The target is the C-terminal domain of TonB from Moheibacter sediminis.

Target sequence: MIIYTIRQIQSNSDTQNEKPIIYTAIEKEAVFKGGDSKLNQYISQHLNIPESAHNFSGKVIVNFVVNEDGSVSNIEIKQTIPIELKNEIEKLFKNMPNWTPAKSEGKNVKMRKIFPVLFSGNE

Starting minibinder: NKKEREMIIKILNLIANIIHSPLTILYEQFIEAEKNGDKKAVAILDKQIDIVKEILDKVRDEIEKLEAMQ

Predicted structure:
Amino acid sequence: MIIYTIRQIQSNSDTQNEKPIIYTAIEKEAVFKGGDSKLNQYISQHLNIPESAHNFSGKVIVNFVVNEDGSVSNIEIKQTIPIELKNEIEKLFKNMPNWTPAKSEGKNVKMRKIFPVLFSGNE
Amino acid sequence: NKKEREMIIKILNLIANIIHSPLTILYEQFIEAEKNGDKKAVAILDKQIDIVKEILDKVRDEIEKLEAMQ
């Protein structure tokens, strides 16, 4: 039996309530429609790369929560990156289409997701 | 053989859950290695992340295909 804890991720808003959640097995993960390849395509098409980050390269690890309604919240980037790029990534994730939510015991549940966004630095 | 497809989907979802936890750990180690300036660890972790993500993506793709047959 695989047991792990889903931590409710504290948002950048005033909503501050970190509770330990006893994790039951996730029956189905939260997914962007069409999987990670479509998520990468969406990001490539809609992310505005600011001039201050034109030459940025690397892997940016985006932490977020997919809610029971499929909306994305609690977006966090722990790495140091150009601030305008960080703001654009957070804006994109906040405004993306609803995900298919995770399911446990036949019910929609919150799920923490971590996703790498890749930057080549040459556009 | 709808019942067989449903069982396979359940097994694949379990596999996806099992893979997700190590992937999360690799991401956190990657972030820490970057913070520490450990370029060798960053390169190793980057490759490990890519391999595990590729496996997970294939499992997720198979779930999607099977669900479309329902």
């Amino acid at each position: 039996m695989i047991i792990y804890t889903i931590r409710q991720i504290q948002s950048n808003s005033d909503t501050q309530n970190e509770k330990p959640i006893i994790y039951t097995a996730i029956e189905k993960e939260a997914v962007f429609k069409g999987g990670d390849s479509k998520l990468n395509q969406y990001i490539s098409q809609h992310l505005n790369i600011p001039e201050s980050a034109h030459n940025f390269s690397g892997k940016v690890i985006v932490n977020f929560v997919v809610n029971e309604d499929g909306s994305v919240s609690n977006i966090e980037i722990k790495q140091t990156i150009p601030i305008e790029l960080k703001n654009e990534i957070e804006k994109l994730f906040k405004n993306m289409p609803n995900w298919t939510p995770a399911k446990s015991e036949g019910k929609n549940v919150k799920m923490r997701k971590i996703f790498p966004v890749l930057f080549s630095g040459n556009e | 053989n709808k019942k067989e497809r449903e069982m396979i989907i359940k097994i694949l979802n379990l596999i996806a859950n099992i893979i997700h936890s190590p992937l999360t750990i690799l991401y956190e180690q990657f972030i820490e290695a970057e913070k520490n300036g450990d370029k060798k660890a960053v390169a190793i972790l980057d490759k490990q992340i890519d391999i595990v993500k590729e496996i997970l993506d294939k499992v997720r793709d198979e779930i999607e295909k099977l669900e479309a047959m329902q």

The structures and changes in binding described here were all predicted by computer, and none was measured.

Round 1 made two mutations in the binder, N17S/E67D. N17, on the first helix, only grazed the target's I26 and E29, while E67, on the second, formed a salt bridge with the target's K28. The pair came out about level with the starting design in the prediction and was not kept. Serine still brushed E29 and aspartate still paired with K28, so the interface had changed very little.

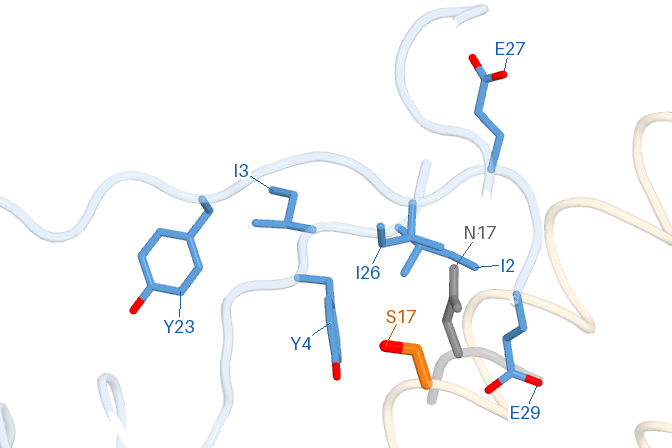
N17S near the target's I26, E27 and E29, with the old side chain in gray, the new one in orange and target residues in blue. Only one of the repeated predictions is pictured each time, with dashes for its possible hydrogen bonds; the text follows the consensus of the predictions, so the two can differ.

Round 2 tried L56H on the binder's second helix, where the leucine had no lasting contact with the target. The mutation was predicted to stabilize the complex greatly, and this design became the parent sequence, the base for further mutations. The histidine hydrogen-bonded to the target's E29. The binder's H20 also gained a hydrogen bond to that glutamate, and its N13 settled against the target's K28. A polar side chain probably suited this charged stretch of target loop better than leucine did.

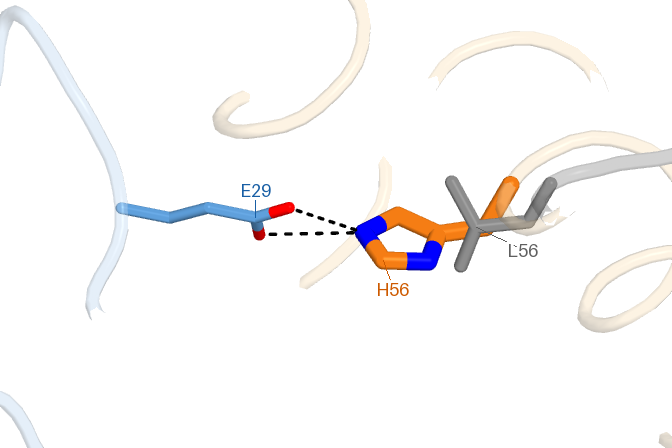
L56H beside the target's E29.

In round 3, D50E lengthened an acidic side chain on the second helix that had formed a salt bridge with the target's K59. It scored below the parent sequence and was dropped. Although the glutamate had the same charge, it made no consistent contact with the target. The extra methylene group may have put the carboxylate in a poor position to meet the lysine.

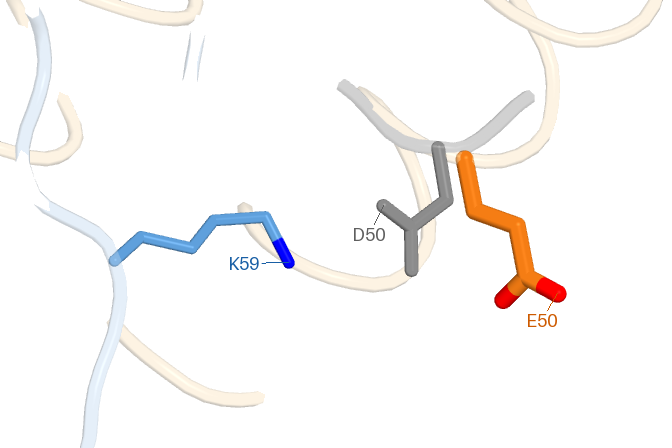
D50E and the target's K59.

Round 4 was H20M, on the first helix. The histidine had hydrogen-bonded to the target's E29 and rested against its M111. The prediction hardly moved, so histidine stayed. Methionine made only glancing contact with E29, which suggests that the histidine's interactions had been contributing little.

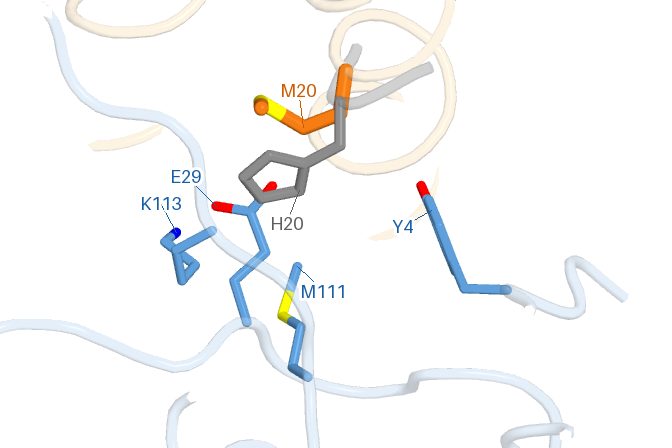
H20M among the target's Y4, E29, M111 and K113.

Round 5 introduced P22L, replacing a first-helix proline that did not engage the target. It scored about the same as the parent sequence and was set aside. Leucine did not engage the target either. Elsewhere, the binder's F30 gained contact with the target's I61, and its H20 lost the hydrogen bond to E29. Removing a proline often helps a helix, but it brought no evident benefit here.

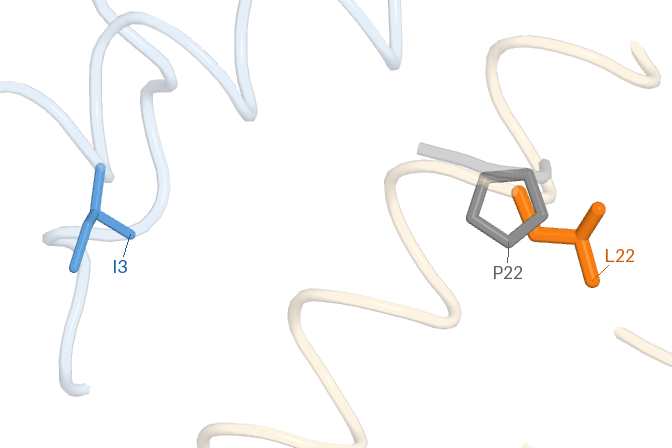
P22L with the target's I3.

Round 6 returned to the binder's histidine between the target's E29 and M111, this time with H20R. The design came out ahead in the prediction and became the parent sequence. Arginine lay against both of those residues and formed a salt bridge with E29, while the binder's F30 picked up contact with the target's I61. The likely advantage was that arginine could do two jobs, covering the methionine with its long stem and meeting the glutamate with its charged tip.

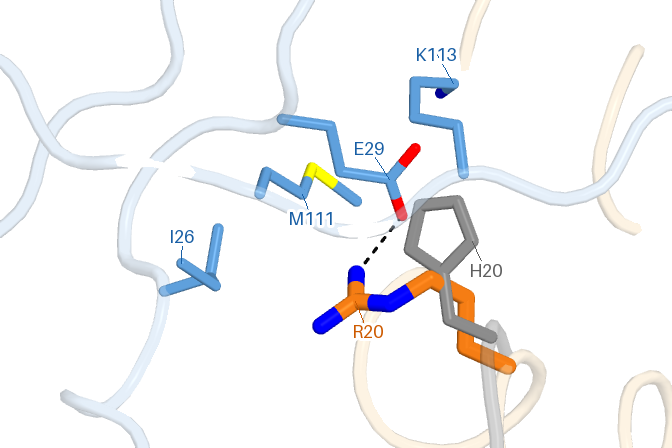
H20R surrounded by the target's I26, E29, M111 and K113.

Round 7 combined A16Q/K53E. On the first helix, A16 had just reached the target's E29, and on the second, K53 had lain across the target's F115 and P116. Together the mutations were predicted to destabilize the complex severely, and both were discarded. Glutamine made fuller contact with E29, but glutamate kept only P116, and the binder's I49 came away from the target's K59. A negative charge close to the target's D36 was a plausible cause, although this round could not separate the two mutations.

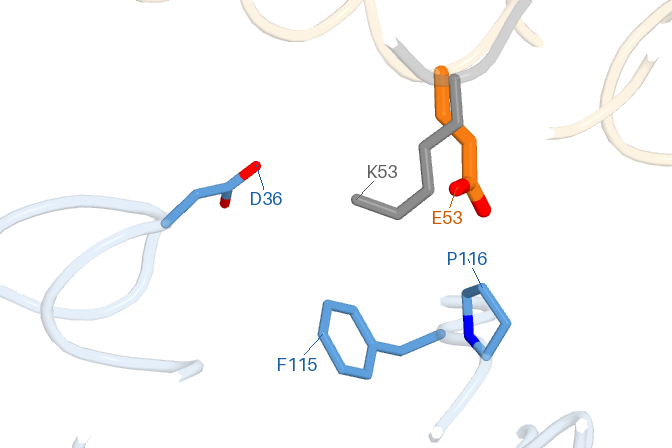
K53E near the target's D36, F115 and P116.

In round 8, K53W alone replaced the lysine that spanned the target's F115 and P116. It fell far behind in the prediction, so lysine remained. Tryptophan touched P116 but not F115. The binder's R20 also lost the target's M111, and its F30 lost the target's K59 and I61. With contacts disappearing on the other helix, the bulky ring seems to have disturbed how the whole binder sat.

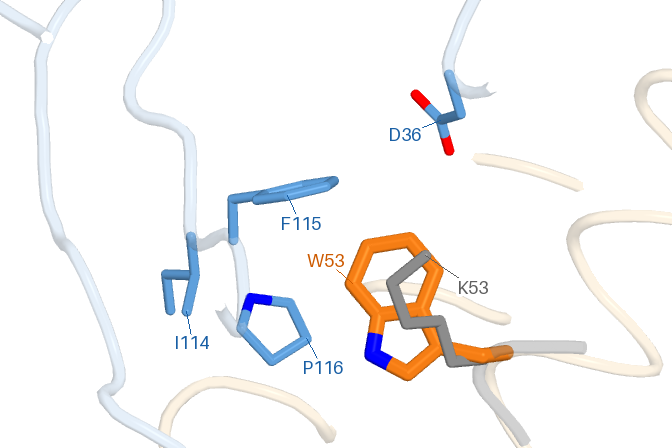
K53W with the target's D36, I114, F115 and P116.

Round 9 paired R20Y/H56L. Both original binder residues had bonded to the target's E29, the arginine by a salt bridge and the histidine by a hydrogen bond, and the arginine had also touched the target's M111. The pair scored far below the parent sequence and was not carried forward. Tyrosine kept M111 and hydrogen-bonded to the backbone of the target's I114, while leucine found no partner. The binder's E28 gained a salt bridge with the target's K78, but this apparently did not make up for leaving E29 without either bond.

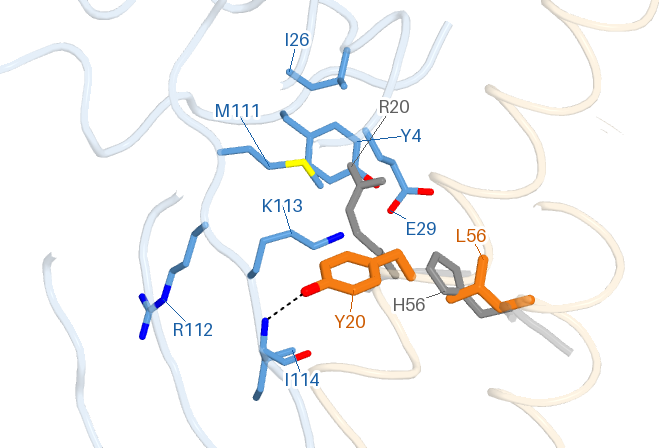
R20Y/H56L with the target's E29, M111 and I114 among the surrounding residues.

Round 10 tested R20Y by itself, again replacing the arginine that bridged to the target's E29 and touched its M111. It too came out behind in the prediction and was dropped, though the loss was smaller. Tyrosine lay against the target's M111 and K113 and bonded to the I114 backbone, but gave up the salt bridge. Packing around the target's K59 and I61 also thinned. Comparing the two rounds suggests that each mutation in round 9 had carried a cost.

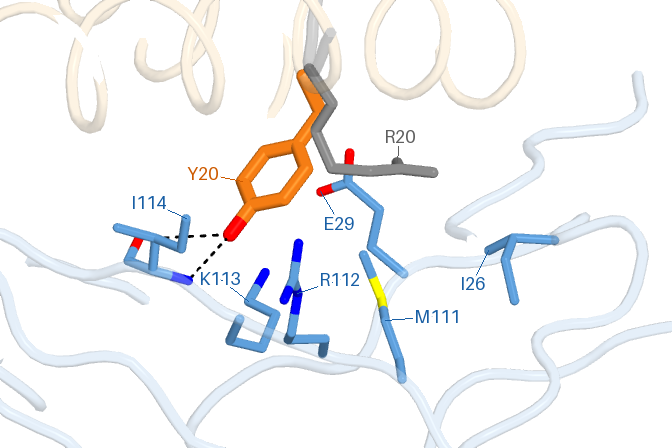
R20Y beside the target's E29, M111, K113 and I114.

Round 11 made R60Y/E67D on the second helix. R60 had lain against the target's E29 and formed a salt bridge with it, and E67 had paired with the target's K28. The combination was predicted to destabilize the complex, leaving the parent sequence as it was. Tyrosine stayed against E29 but exchanged the salt bridge for a backbone hydrogen bond, while aspartate held on to K28. Since E67D had been part of a neutral pair in round 1, the tyrosine was the likelier cause, perhaps because its large ring suited this spot poorly.

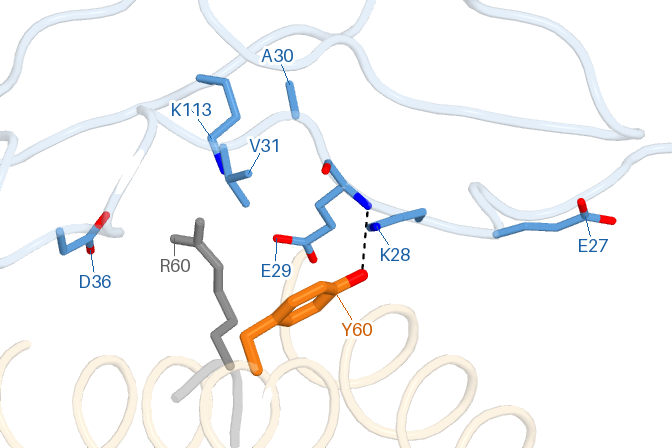
R60Y alongside the target's K28, E29, V31 and D36.

Round 12 brought in N17L/R60V. By this point the binder's N17 was hydrogen-bonded to the backbone of the target's I26, and R60 still had its salt bridge to the target's E29. The design scored above the parent sequence and replaced it, with both mutations carried forward. Leucine nestled against the target's I26 and E29, and valine against its V31, G35 and D36. The binder's H56 and D57 both gained contact with D36, and its R20 added a hydrogen bond to the backbone of the target's R112. Close nonpolar packing probably outweighed the lost polar bonds, with the small valine letting the helix approach the target's glycine. Neither mutation was tested alone, so the credit belongs to the pair.

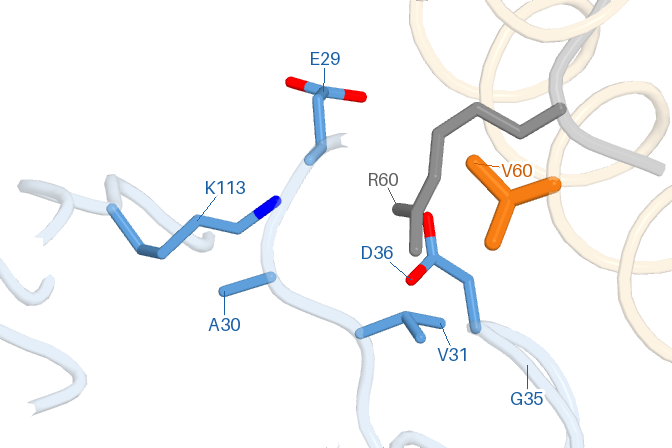
R60V with the target's E29, V31, G35 and D36.

In round 13 the mutations were R20W/K53M. The binder's R20 had been touching the target's Y4 and M111 and bonding to its E29 and R112 backbone, while K53 lay over its F115 and P116. The prediction put this design far behind, and it was abandoned. Tryptophan retained only M111. Methionine preserved the lysine's packing but not its charge, and the binder's V60 and D61 drew away from the target's G35. Losing the arginine's polar bonds probably mattered, though either mutation could have contributed.

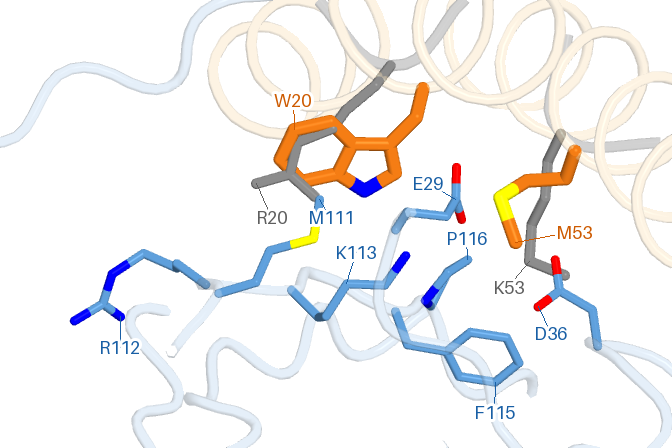
R20W/K53M with the target's E29, M111, R112, F115 and P116 among the residues shown.

Round 14 tried K53H, putting a shorter, mostly neutral side chain in place of the lysine on the target's F115 and P116. A large destabilization was predicted, and lysine was retained. Histidine kept both contacts and even hydrogen-bonded to the target's D36. However, the binder's H56 lost its own bond to D36, and V60 lost its hold on G35 and D36. Taken together, the substitutions at position 53 suggest that a slender, flexible, positive side chain fitted best beside this acidic residue.

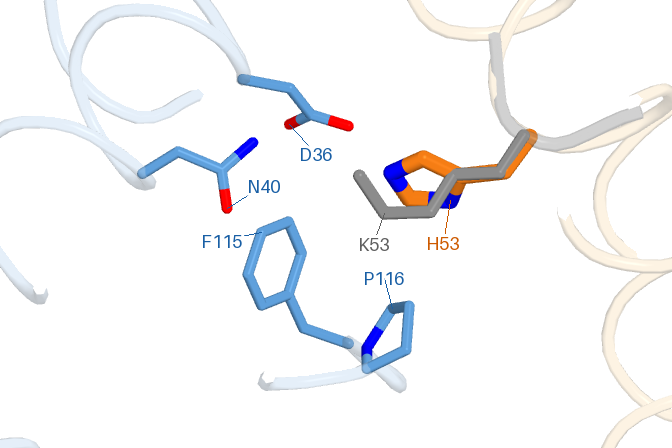
K53H among the target's D36, N40, F115 and P116.

Round 15 was A16H, at the first-helix alanine that only skimmed the target's E29. It scored below the parent sequence and was not kept. The new histidine pressed against E29 and hydrogen-bonded to it, but the binder's H56 lost its bond to the same glutamate. Contacts from the binder's N13 to the target's K28 and from its D61 to the target's G35 also went. The larger side chain may have crowded a site that was already well served.

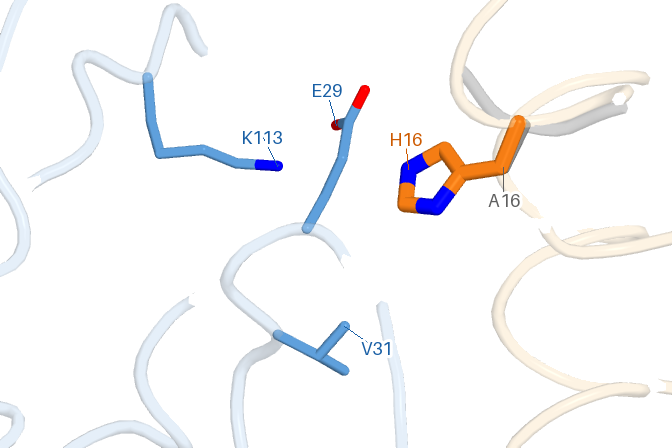
A16H near the target's E29, V31 and K113.

In round 16, D50I swapped the aspartate that paired with the target's K59 for a branched hydrophobic residue. It came out far behind in the prediction and was discarded. Isoleucine formed no stable contact with the target. Farther away, the salt bridge from the binder's R20 to the target's E29 disappeared, as did packing against the target's G35. As with D50E, losing the link to K59 was the likely problem, and this time the charge had gone as well.

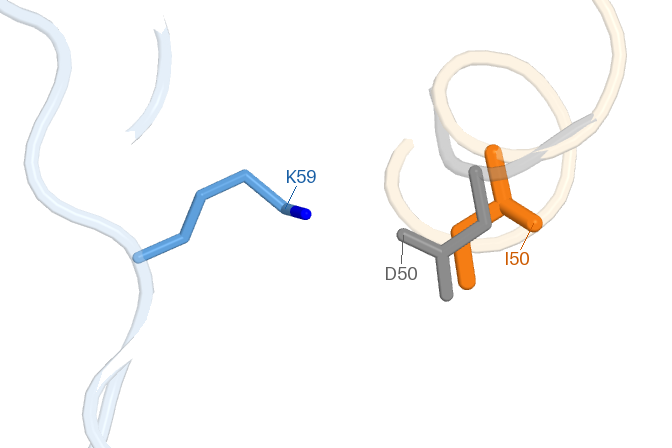
D50I and the target's K59.

Round 17 made two conservative mutations on the first helix, R20K/E34D. The arginine had contacted the target's Y4, E29, M111 and R112, and the glutamate had hydrogen-bonded to the target's Q79. The pair was predicted to destabilize the complex, so neither was adopted. Aspartate still bonded to Q79. Lysine lay against E29 and M111 but made neither the salt bridge nor the backbone hydrogen bond. This hints that arginine's broad guanidinium group mattered beyond its charge, although E34D could have shared the blame.

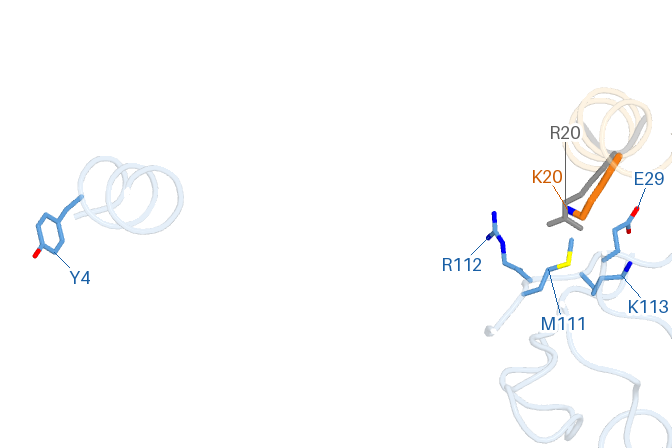
R20K among the target's Y4, E29, M111, R112 and K113.

Round 18 tested H56N, replacing the binder histidine that hydrogen-bonded to the target's E29 and D36. The design scored about level with the parent sequence, which was left unchanged. Asparagine made only faint contact with D36, so those hydrogen bonds were evidently dispensable by this stage. The contacts did not fully explain the result, but having a polar residue here in place of leucine may have mattered more than any particular bond.

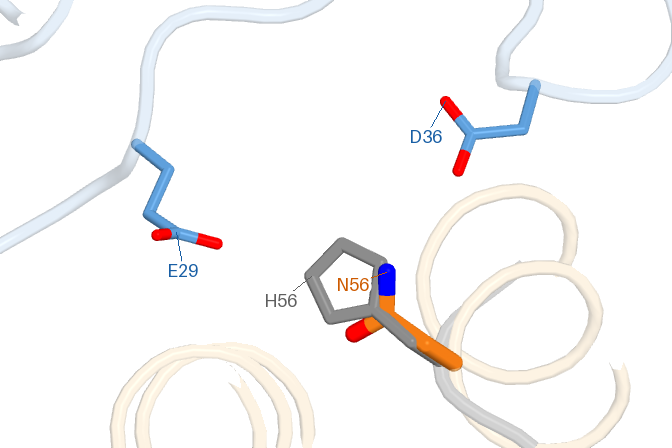
H56N with the target's E29 and D36.

The best design overall was the one from round 12, carrying N17L/H20R/L56H/R60V. It scored far above the starting design, and its interface was predicted with confidence.

Final sequence: NKKEREMIIKILNLIALIIRSPLTILYEQFIEAEKNGDKKAVAILDKQIDIVKEIHDKVVDEIEKLEAMQ

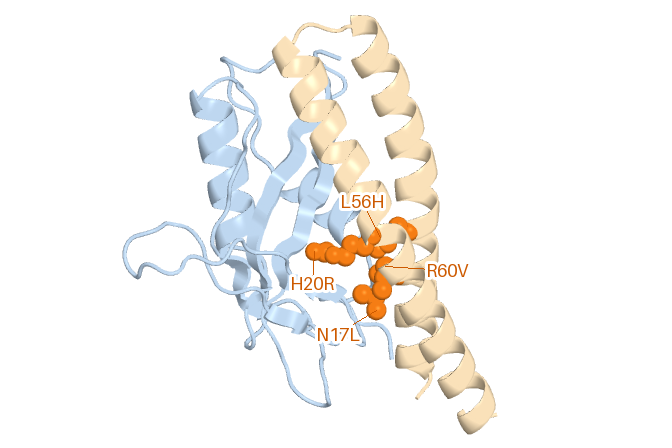
The final complex, with the target in pale blue, the binder in pale orange and the side chains that differ from the start as orange spheres.

Against this target, the predictions favored a binder that covered the hydrophobic strand surface and met the charges around it with side chains of the right shape. The binder's T24, Y27, F30 and I31 covered the patch formed by the target's I61, I114 and P116, though none of them was varied. Among the positions tested, the predictions favored arginine at 20 to reach the target's E29, M111 and R112 backbone, aspartate at 50 to pair with its K59, and lysine at 53 to lie over its F115 and P116. Position 56 did best with a polar residue, either histidine or asparagine. Leucine at 17 and valine at 60 were favored together, fitting against the target's I26 and its V31, G35 and D36, respectively. At the edges, glutamates at binder positions 34, 64 and 67 met the target's Q79 and K28.

The predictions argued against large aromatic residues at binder positions 20, 53 and probably 60, against enlarging A16, and against replacing D50 or K53, even with glutamate for the aspartate. A new hydrogen bond was not enough to recommend a mutation, since several designs gained one, lost contacts elsewhere and came out behind in the prediction.